Tuning a nanobody against a putative pterin-4-alpha-carbinolamine dehydratase

An arginine projects from a helix of the target, a putative pterin-4-alpha-carbinolamine dehydratase from Chloroflexota, and meets acidic, polar and hydrophobic side chains of a 125-residue nanobody. All structures and binding effects here are computed, not measured, and may be mistaken.

Target: MPAELVKLADEEVQAHLKRLPHWEIDNGMLQRRFTLPSFPSTMFFACAVAHVAEVGQHHPDLNISYNNIAVRFVTHTAGGITVKDFEMAQKVDELWNTFD

Starting binder: EVQLVESGGGVVQPGRSLRLSCAASGFTIYKLGIHWVRQAPGKGLEWIGNILAGFPAEYNPSLKSLVTISRDDSTNTLYLQMNSLRAEDTAIYYCARENPYGSGDPTGTDDLESWGKGTLVTVSS

Folding the sequences together gives this model.
Amino acid sequence: MPAELVKLADEEVQAHLKRLPHWEIDNGMLQRRFTLPSFPSTMFFACAVAHVAEVGQHHPDLNISYNNIAVRFVTHTAGGITVKDFEMAQKVDELWNTFD
Amino acid sequence: EVQLVESGGGVVQPGRSLRLSCAASGFTIYKLGIHWVRQAPGKGLEWIGNILAGFPAEYNPSLKSLVTISRDDSTNTLYLQMNSLRAEDTAIYYCARENPYGSGDPTGTDDLESWGKGTLVTVSS
Repeated sequence: MPAELVKLADEEVQAHLKRLPHWEIDNGMLQRRFTLPSFPSTMFFACAVAHVAEVGQHHPDLNISYNNIAVRFVTHTAGGITVKDFEMAQKVDELWNTFD
Repeated sequence: EVQLVESGGGVVQPGRSLRLSCAASGFTIYKLGIHWVRQAPGKGLEWIGNILAGFPAEYNPSLKSLVTISRDDSTNTLYLQMNSLRAEDTAIYYCARENPYGSGDPTGTDDLESWGKGTLVTVSS
């Protein structure tokens, strides 16, 4: 199994979370919630996230409610959170920082 | 049982390059934050940078143009490449493991818990 797809121990998850201060562990998943100005802009951001996920070949759960989107990563085949989840979360943050 | 062993230090001429190694045992180097730090004679600790899988390496801005941190996961080894070495780069070079539960900024020395013994680099004609 590739090293980036091996389940992380709790201390290893915490080491990674220190680099992603806007992300949290919620119900076993790596999550960040975003609020956008409108429903269309929320859907546009969701599509941008989907593109990033397709390029990275690792896809989040997306929960969209009006102007809010929760992006959630987990590696189901590992039964937990992996380095790949954090790598993708960083790419979503990079997307967000340039998203207007 | 956590151990970090630096190697590759020695005497080197100014303007040359040098690659230091940090071999880790008792944990997987890929999964935790690992840092390079140096201490010049009579000076305090100077943070060089860190690496954590899934993120770009982070560097001390004053050293960024001189150094590159990389890792080899198959040998559980961290590297520090130093270029265009100067006399002021003479120091003991350490690798150290980050405390994952520390509240400090990951871009410094405040939360480093497991240290190697260091390897001496002397930049001299």

That arginine is R19. Numbering runs sequentially along each chain, with no antibody scheme. Each variant changes the baseline, the best binder so far.

Problem: Would Y30→L + P100→N hurt how this binder sticks to the target?

Solution: Yes, it is predicted to hurt. In CDR1, leucine loses tyrosine's hydrogen bonds to the target backbone at A3 and E4, and its packing on E4 and V83. In CDR3, asparagine keeps contact with target E11 but leaves A15. Either change could be responsible.

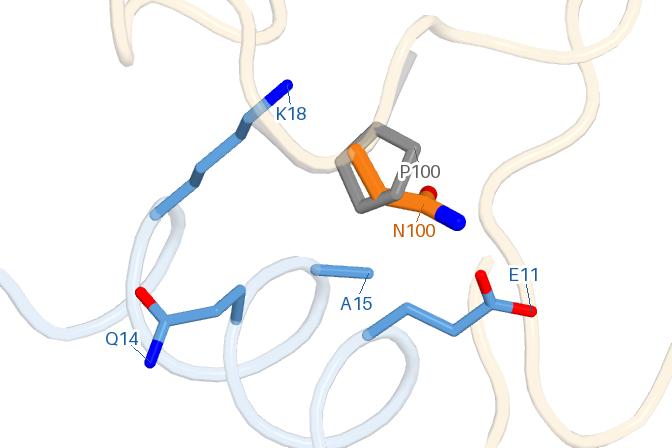
P100→N near target E11, Q14, A15 and K18, with the old side chain gray, the new orange and the target blue. These views use one predicted model apiece and draw its polar contacts as dashes; the text counts only contacts that most of the models share.

Problem: What does N50→D + P100→Y do to the interaction?

Solution: It is predicted to loosen it greatly. The baseline's N50, in CDR2, hydrogen-bonds to target R19, while P100 rests against target E11 and A15. The variant cannot be placed reliably, so its contacts are unknown.

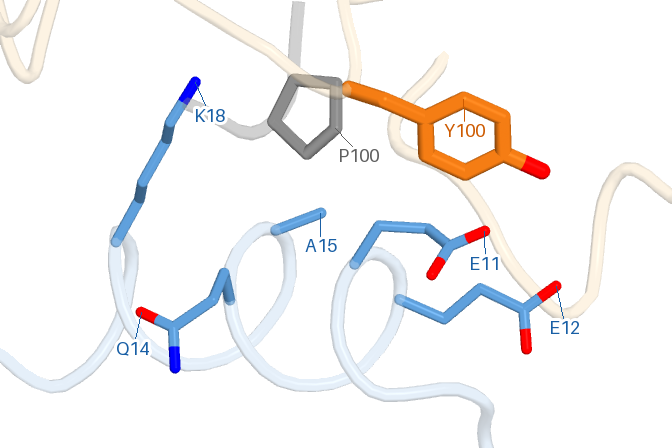
P100→Y near target E11, E12, Q14, A15 and K18.

Problem: Suppose L32→F were introduced. What would happen to binding?

Solution: It would likely improve, and this variant becomes the baseline. Leucine in CDR1 touches only target E12, whereas phenylalanine also reaches E11, plausibly covering the helix better. Salt bridges form from binder K31 to target E12 and from binder E58 to target R19, although binder N50 and Y101 lose hydrogen bonds.

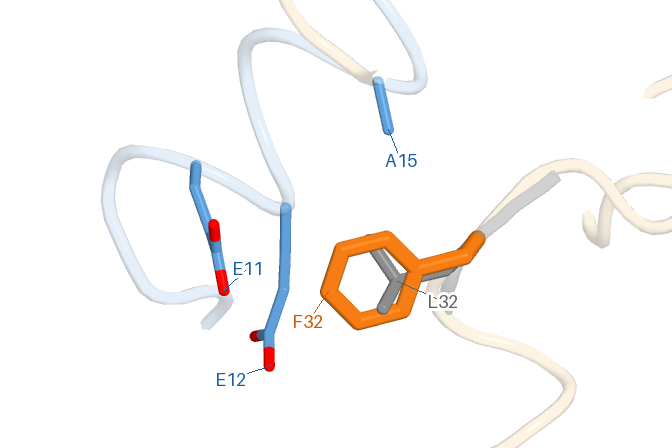
L32→F beside target E11, E12 and A15.

Problem: Can G54→V be regarded as beneficial for engaging the target?

Solution: No, it is predicted to be detrimental. This CDR2 glycine only grazes target V83 and E87. Valine presses against both, but binder A53 and Y30 lose their hydrogen bonds to target H16 and A3, suggesting that the bulk displaces the loops.

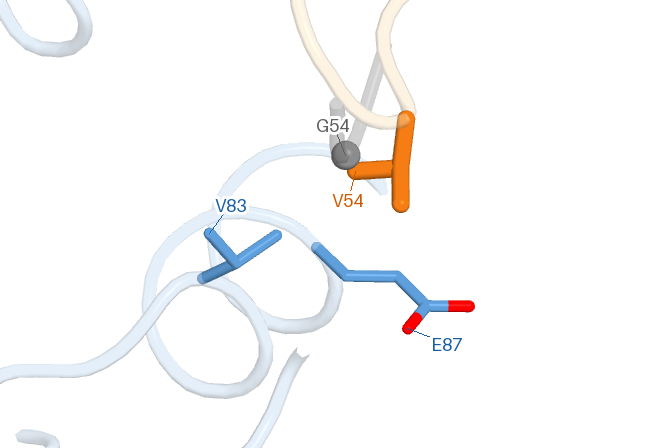
G54→V beside target V83 and E87.

Problem: Would G102→A + D111→N hurt binding?

Solution: Yes, it is predicted to hurt badly. In the baseline's CDR3, G102 brushes target K18 and D111 forms a salt bridge with it. No dependable bound structure emerges. Removing the charge or crowding the loop could explain the loss.

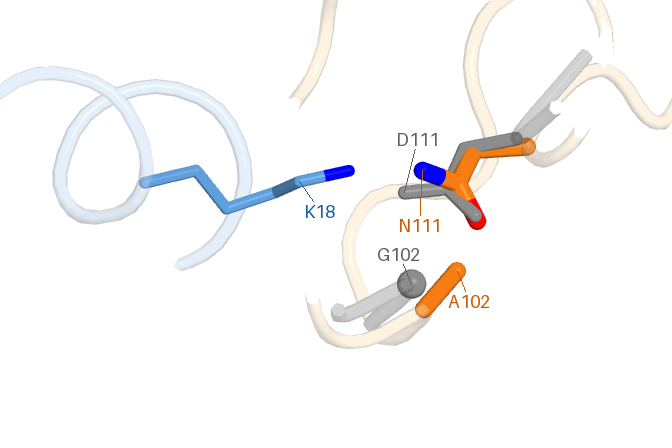
G102→A + D111→N around target K18.

Problem: What does Y30→W + P100→E do to the interaction?

Solution: It loosens the modelled interaction. Tryptophan extends to target V6 and L8 but gives up the hydrogen bond to A3. Glutamate retains proline's packing partners while placing a negative charge beside target E11. Repulsion may contribute, though the two effects cannot be separated.

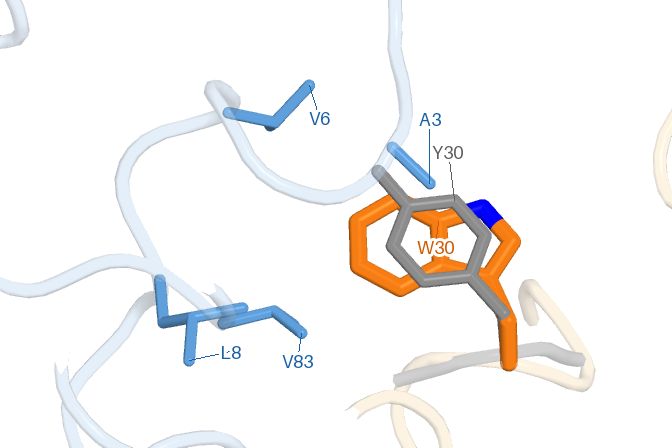
Y30→W among target A3, V6, L8 and V83.

Problem: Suppose the binder carried K31→R + P100→M. What would happen?

Solution: Binding would probably weaken sharply. In CDR1, arginine preserves the salt bridge to target E12 but leaves L8. Methionine trades target Q14 and A15 for E12, and binder F32 loses its packing, perhaps because methionine intrudes on its space.

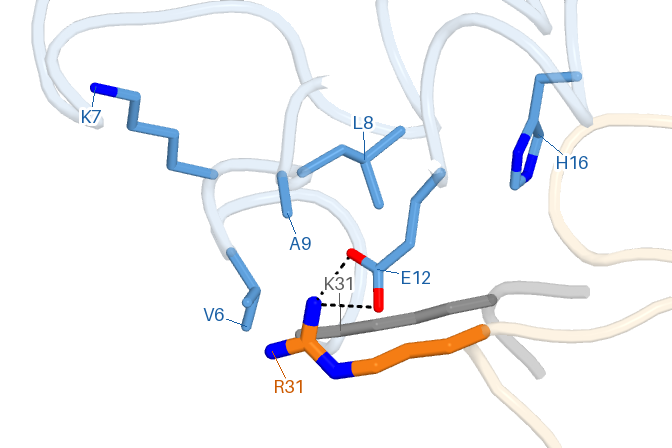
K31→R near target L8, E12 and H16.

Problem: Can G54→F be considered beneficial?

Solution: No, it is predicted to be highly detrimental. The ring lies against target E4, V83 and E87, but binder Y30 lets go of target A3, and binder A53 loses its hydrogen bond to target H16. As with valine, new packing seems to cost the neighbors their fit.

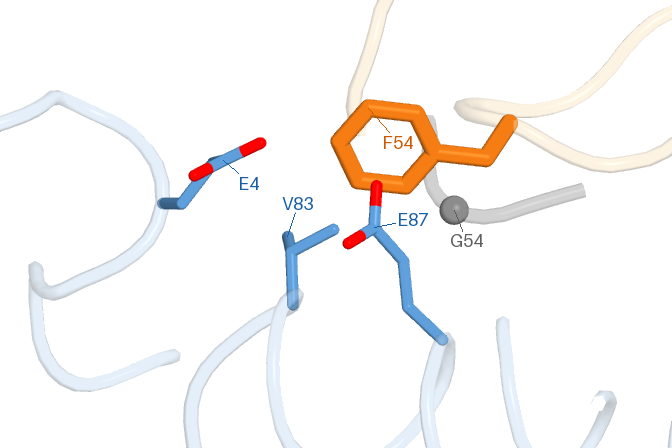
G54→F beside target E4, V83 and E87.

Problem: Would P100→N alone hurt binding?

Solution: Yes, a large loss is predicted. Proline sits against target E11, Q14 and A15, whereas the asparagine variant has no trustworthy placement. Proline's compact ring may both fit the helix surface and hold CDR3 in shape.

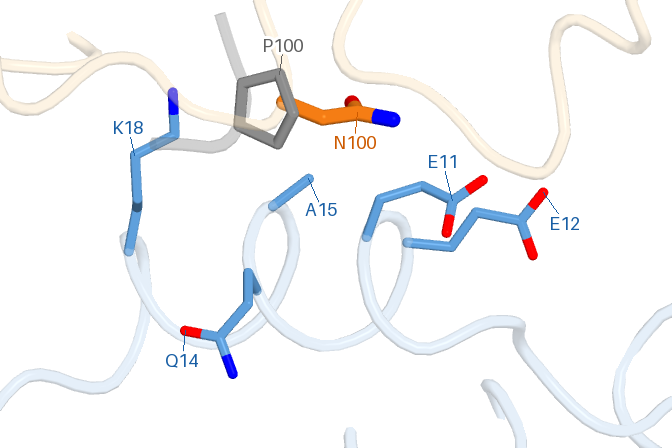
P100→N near target E11, E12, Q14, A15 and K18.

Problem: What does Y30→V + E98→Q do to the interaction?

Solution: It is expected to loosen it severely. Valine lacks tyrosine's reach toward target A3 and V83, and glutamine removes the CDR3 charge that pairs with target K18 and R19. With the bound arrangement uncertain, both remain suspects.

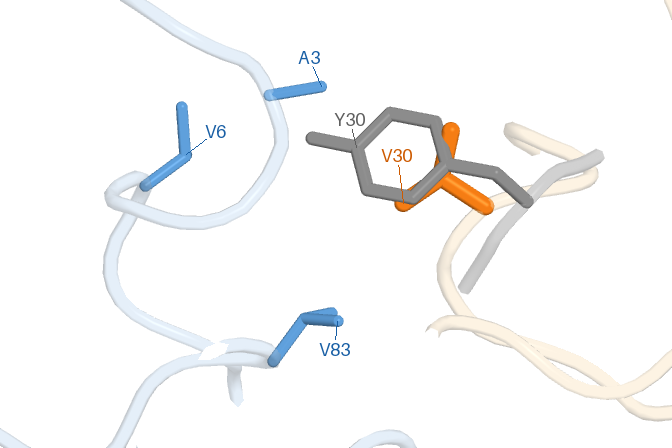
Y30→V, laid onto the earlier design's pose, near target A3, V6 and V83.

Problem: Suppose P100→Y were introduced alone. How would binding respond?

Solution: It would probably weaken greatly. No convincing complex is found, so the contacts offer no explanation. Tyrosine may be too large for proline's seat on the target helix, or leave the loop too flexible.

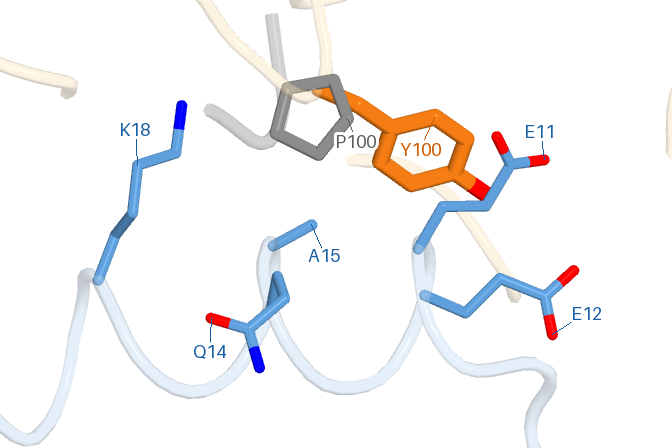
P100→Y beside target E11, E12, Q14, A15 and K18.

Problem: Can K31→A + P106→E be regarded as beneficial?

Solution: No, it is predicted to be inconsequential, and the baseline stays. Alanine still touches target E12 but loses the salt bridge and the contact with L8. Glutamate in CDR3 leans on target R19 as proline does. The lysine seems dispensable, unless the second change compensates.

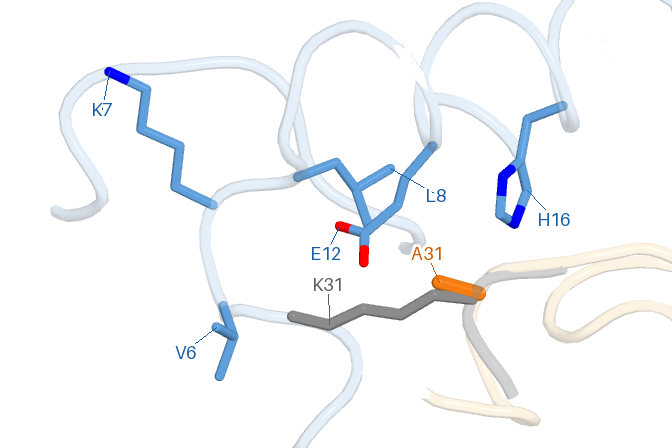
K31→A near target L8, E12 and H16.

Problem: Would N50→D hurt the binder's grip?

Solution: No, there is likely no real effect, and it is not kept. Asparagine scarcely reaches target R19, while aspartate forms a salt bridge with it. Binder E58 loses its own bridge to that arginine, so one pairing apparently just replaces another.

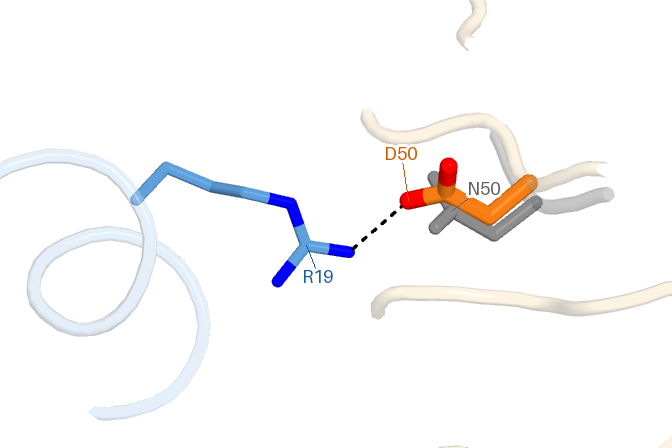
N50→D beside target R19.

Problem: What does A53→W + R97→F do to the interaction?

Solution: It loosens the predicted interaction. Tryptophan keeps alanine's contacts with target H16 and V83 and adds E4, while binder Y30 loses its hydrogen bond to target A3. In CDR3, arginine's faint contact with target E11 disappears. Crowding or the lost positive charge could be at fault.

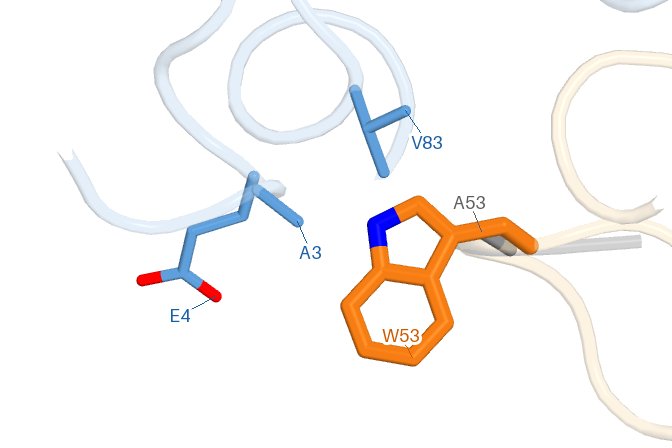
A53→W near target A3, E4 and V83.

Problem: Suppose K31→E + N50→V were introduced. What would happen to binding?

Solution: It would probably weaken drastically. Glutamate puts an acid where lysine pairs with target E12, and valine removes a polar group near target R19. Repulsion is a reasonable guess, but there is no reliable structure to check.

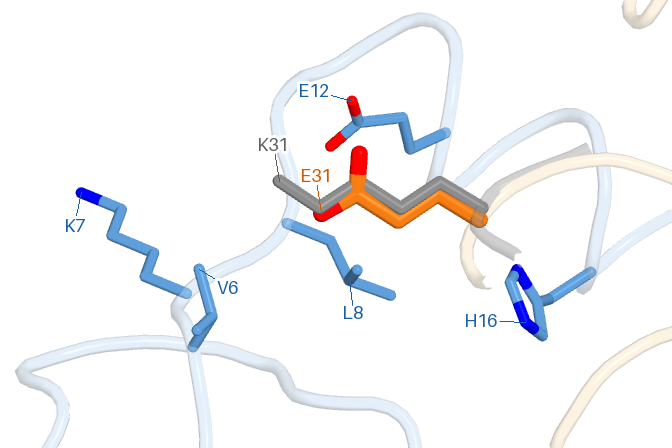
K31→E near target L8, E12 and H16.

Problem: Can K31→H be counted as beneficial?

Solution: No, it is computed to be strongly detrimental. Histidine still contacts target L8 and E12, with a hydrogen bond replacing the salt bridge, and binder Y30 loses its bond to target A3. The K31→A variant tolerates similar losses, so the contacts do not explain this drop.

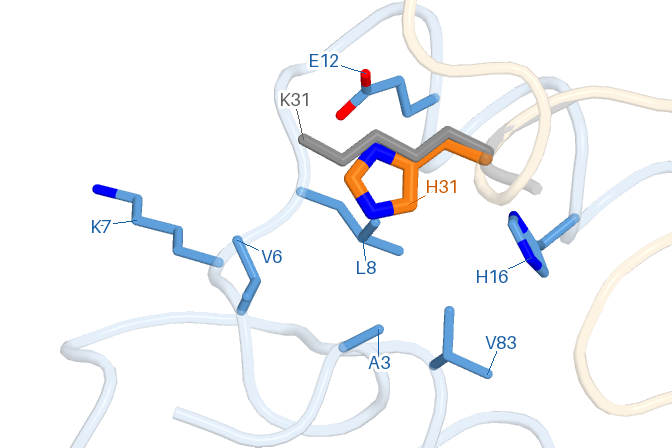
K31→H among target A3, L8, E12, H16 and V83.

Problem: Would Y101→W hurt binding?

Solution: No, it likely makes little difference, and tyrosine stays. The new CDR3 ring remains on target Q14 but leaves E11, which gains a salt bridge with binder R97. These shifts may offset each other.

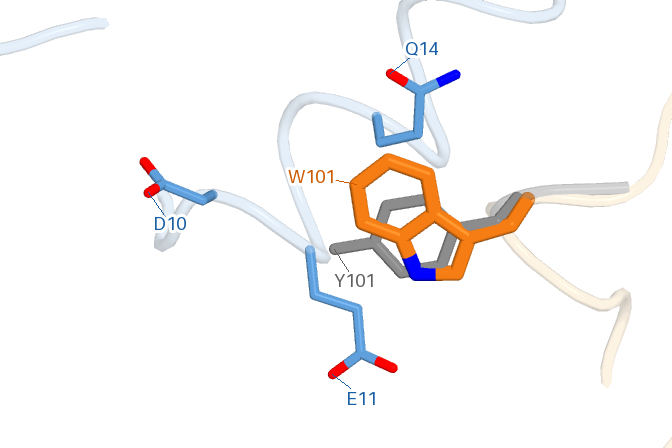
Y101→W near target D10, E11 and Q14.

Problem: What does K31→Y + A53→S do to the interaction?

Solution: It is predicted to tighten it, and both changes are kept. Tyrosine gives up the salt bridge but packs against target L8, E12 and now V83. Serine retains the backbone hydrogen bond to target H16 and adds one from its hydroxyl. Either gain, or both, may outweigh binder Y30's lost bond to target A3.

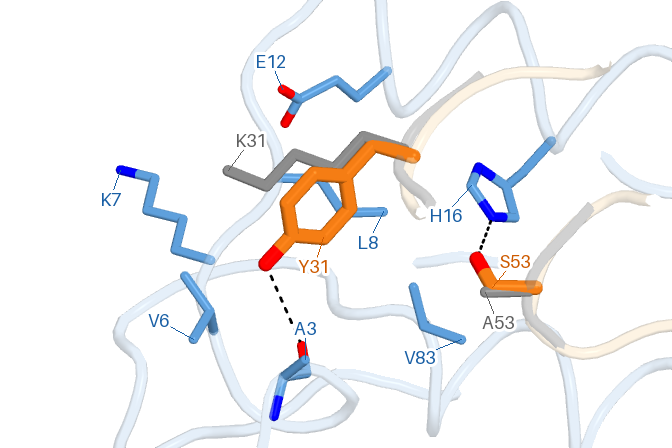
K31→Y + A53→S among target L8, E12, H16 and V83.

The best design overall carries K31→Y + L32→F + A53→S. It is predicted to bind far better than the start, and its interface is modelled with confidence.

Final binder: EVQLVESGGGVVQPGRSLRLSCAASGFTIYYFGIHWVRQAPGKGLEWIGNILSGFPAEYNPSLKSLVTISRDDSTNTLYLQMNSLRAEDTAIYYCARENPYGSGDPTGTDDLESWGKGTLVTVSS

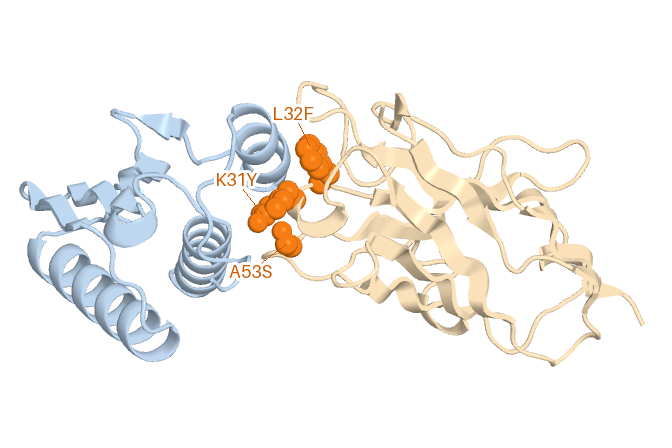
The final complex, with the target pale blue, the binder pale orange and the side chains that differ from the start as orange spheres.

For this target, the predictions favor aromatic side chains at binder positions 30 to 32, covering target A3, E4, L8, E11, E12 and V83. In CDR2, they favor a small residue such as serine at 53, facing target H16, and glycine at 54. Binder L52 and F55, never varied, supply hydrophobic packing around target H16 and R19.

In CDR3, the predictions favor proline at 100 against the target helix. Acids at 98 and 111 appear to suit the target's basic K18 and R19 patch, although each is replaced only alongside another change. The things to avoid are bulk at binder position 54, histidine at 31, replacing P100 and, less certainly, acids facing target E11 or E12.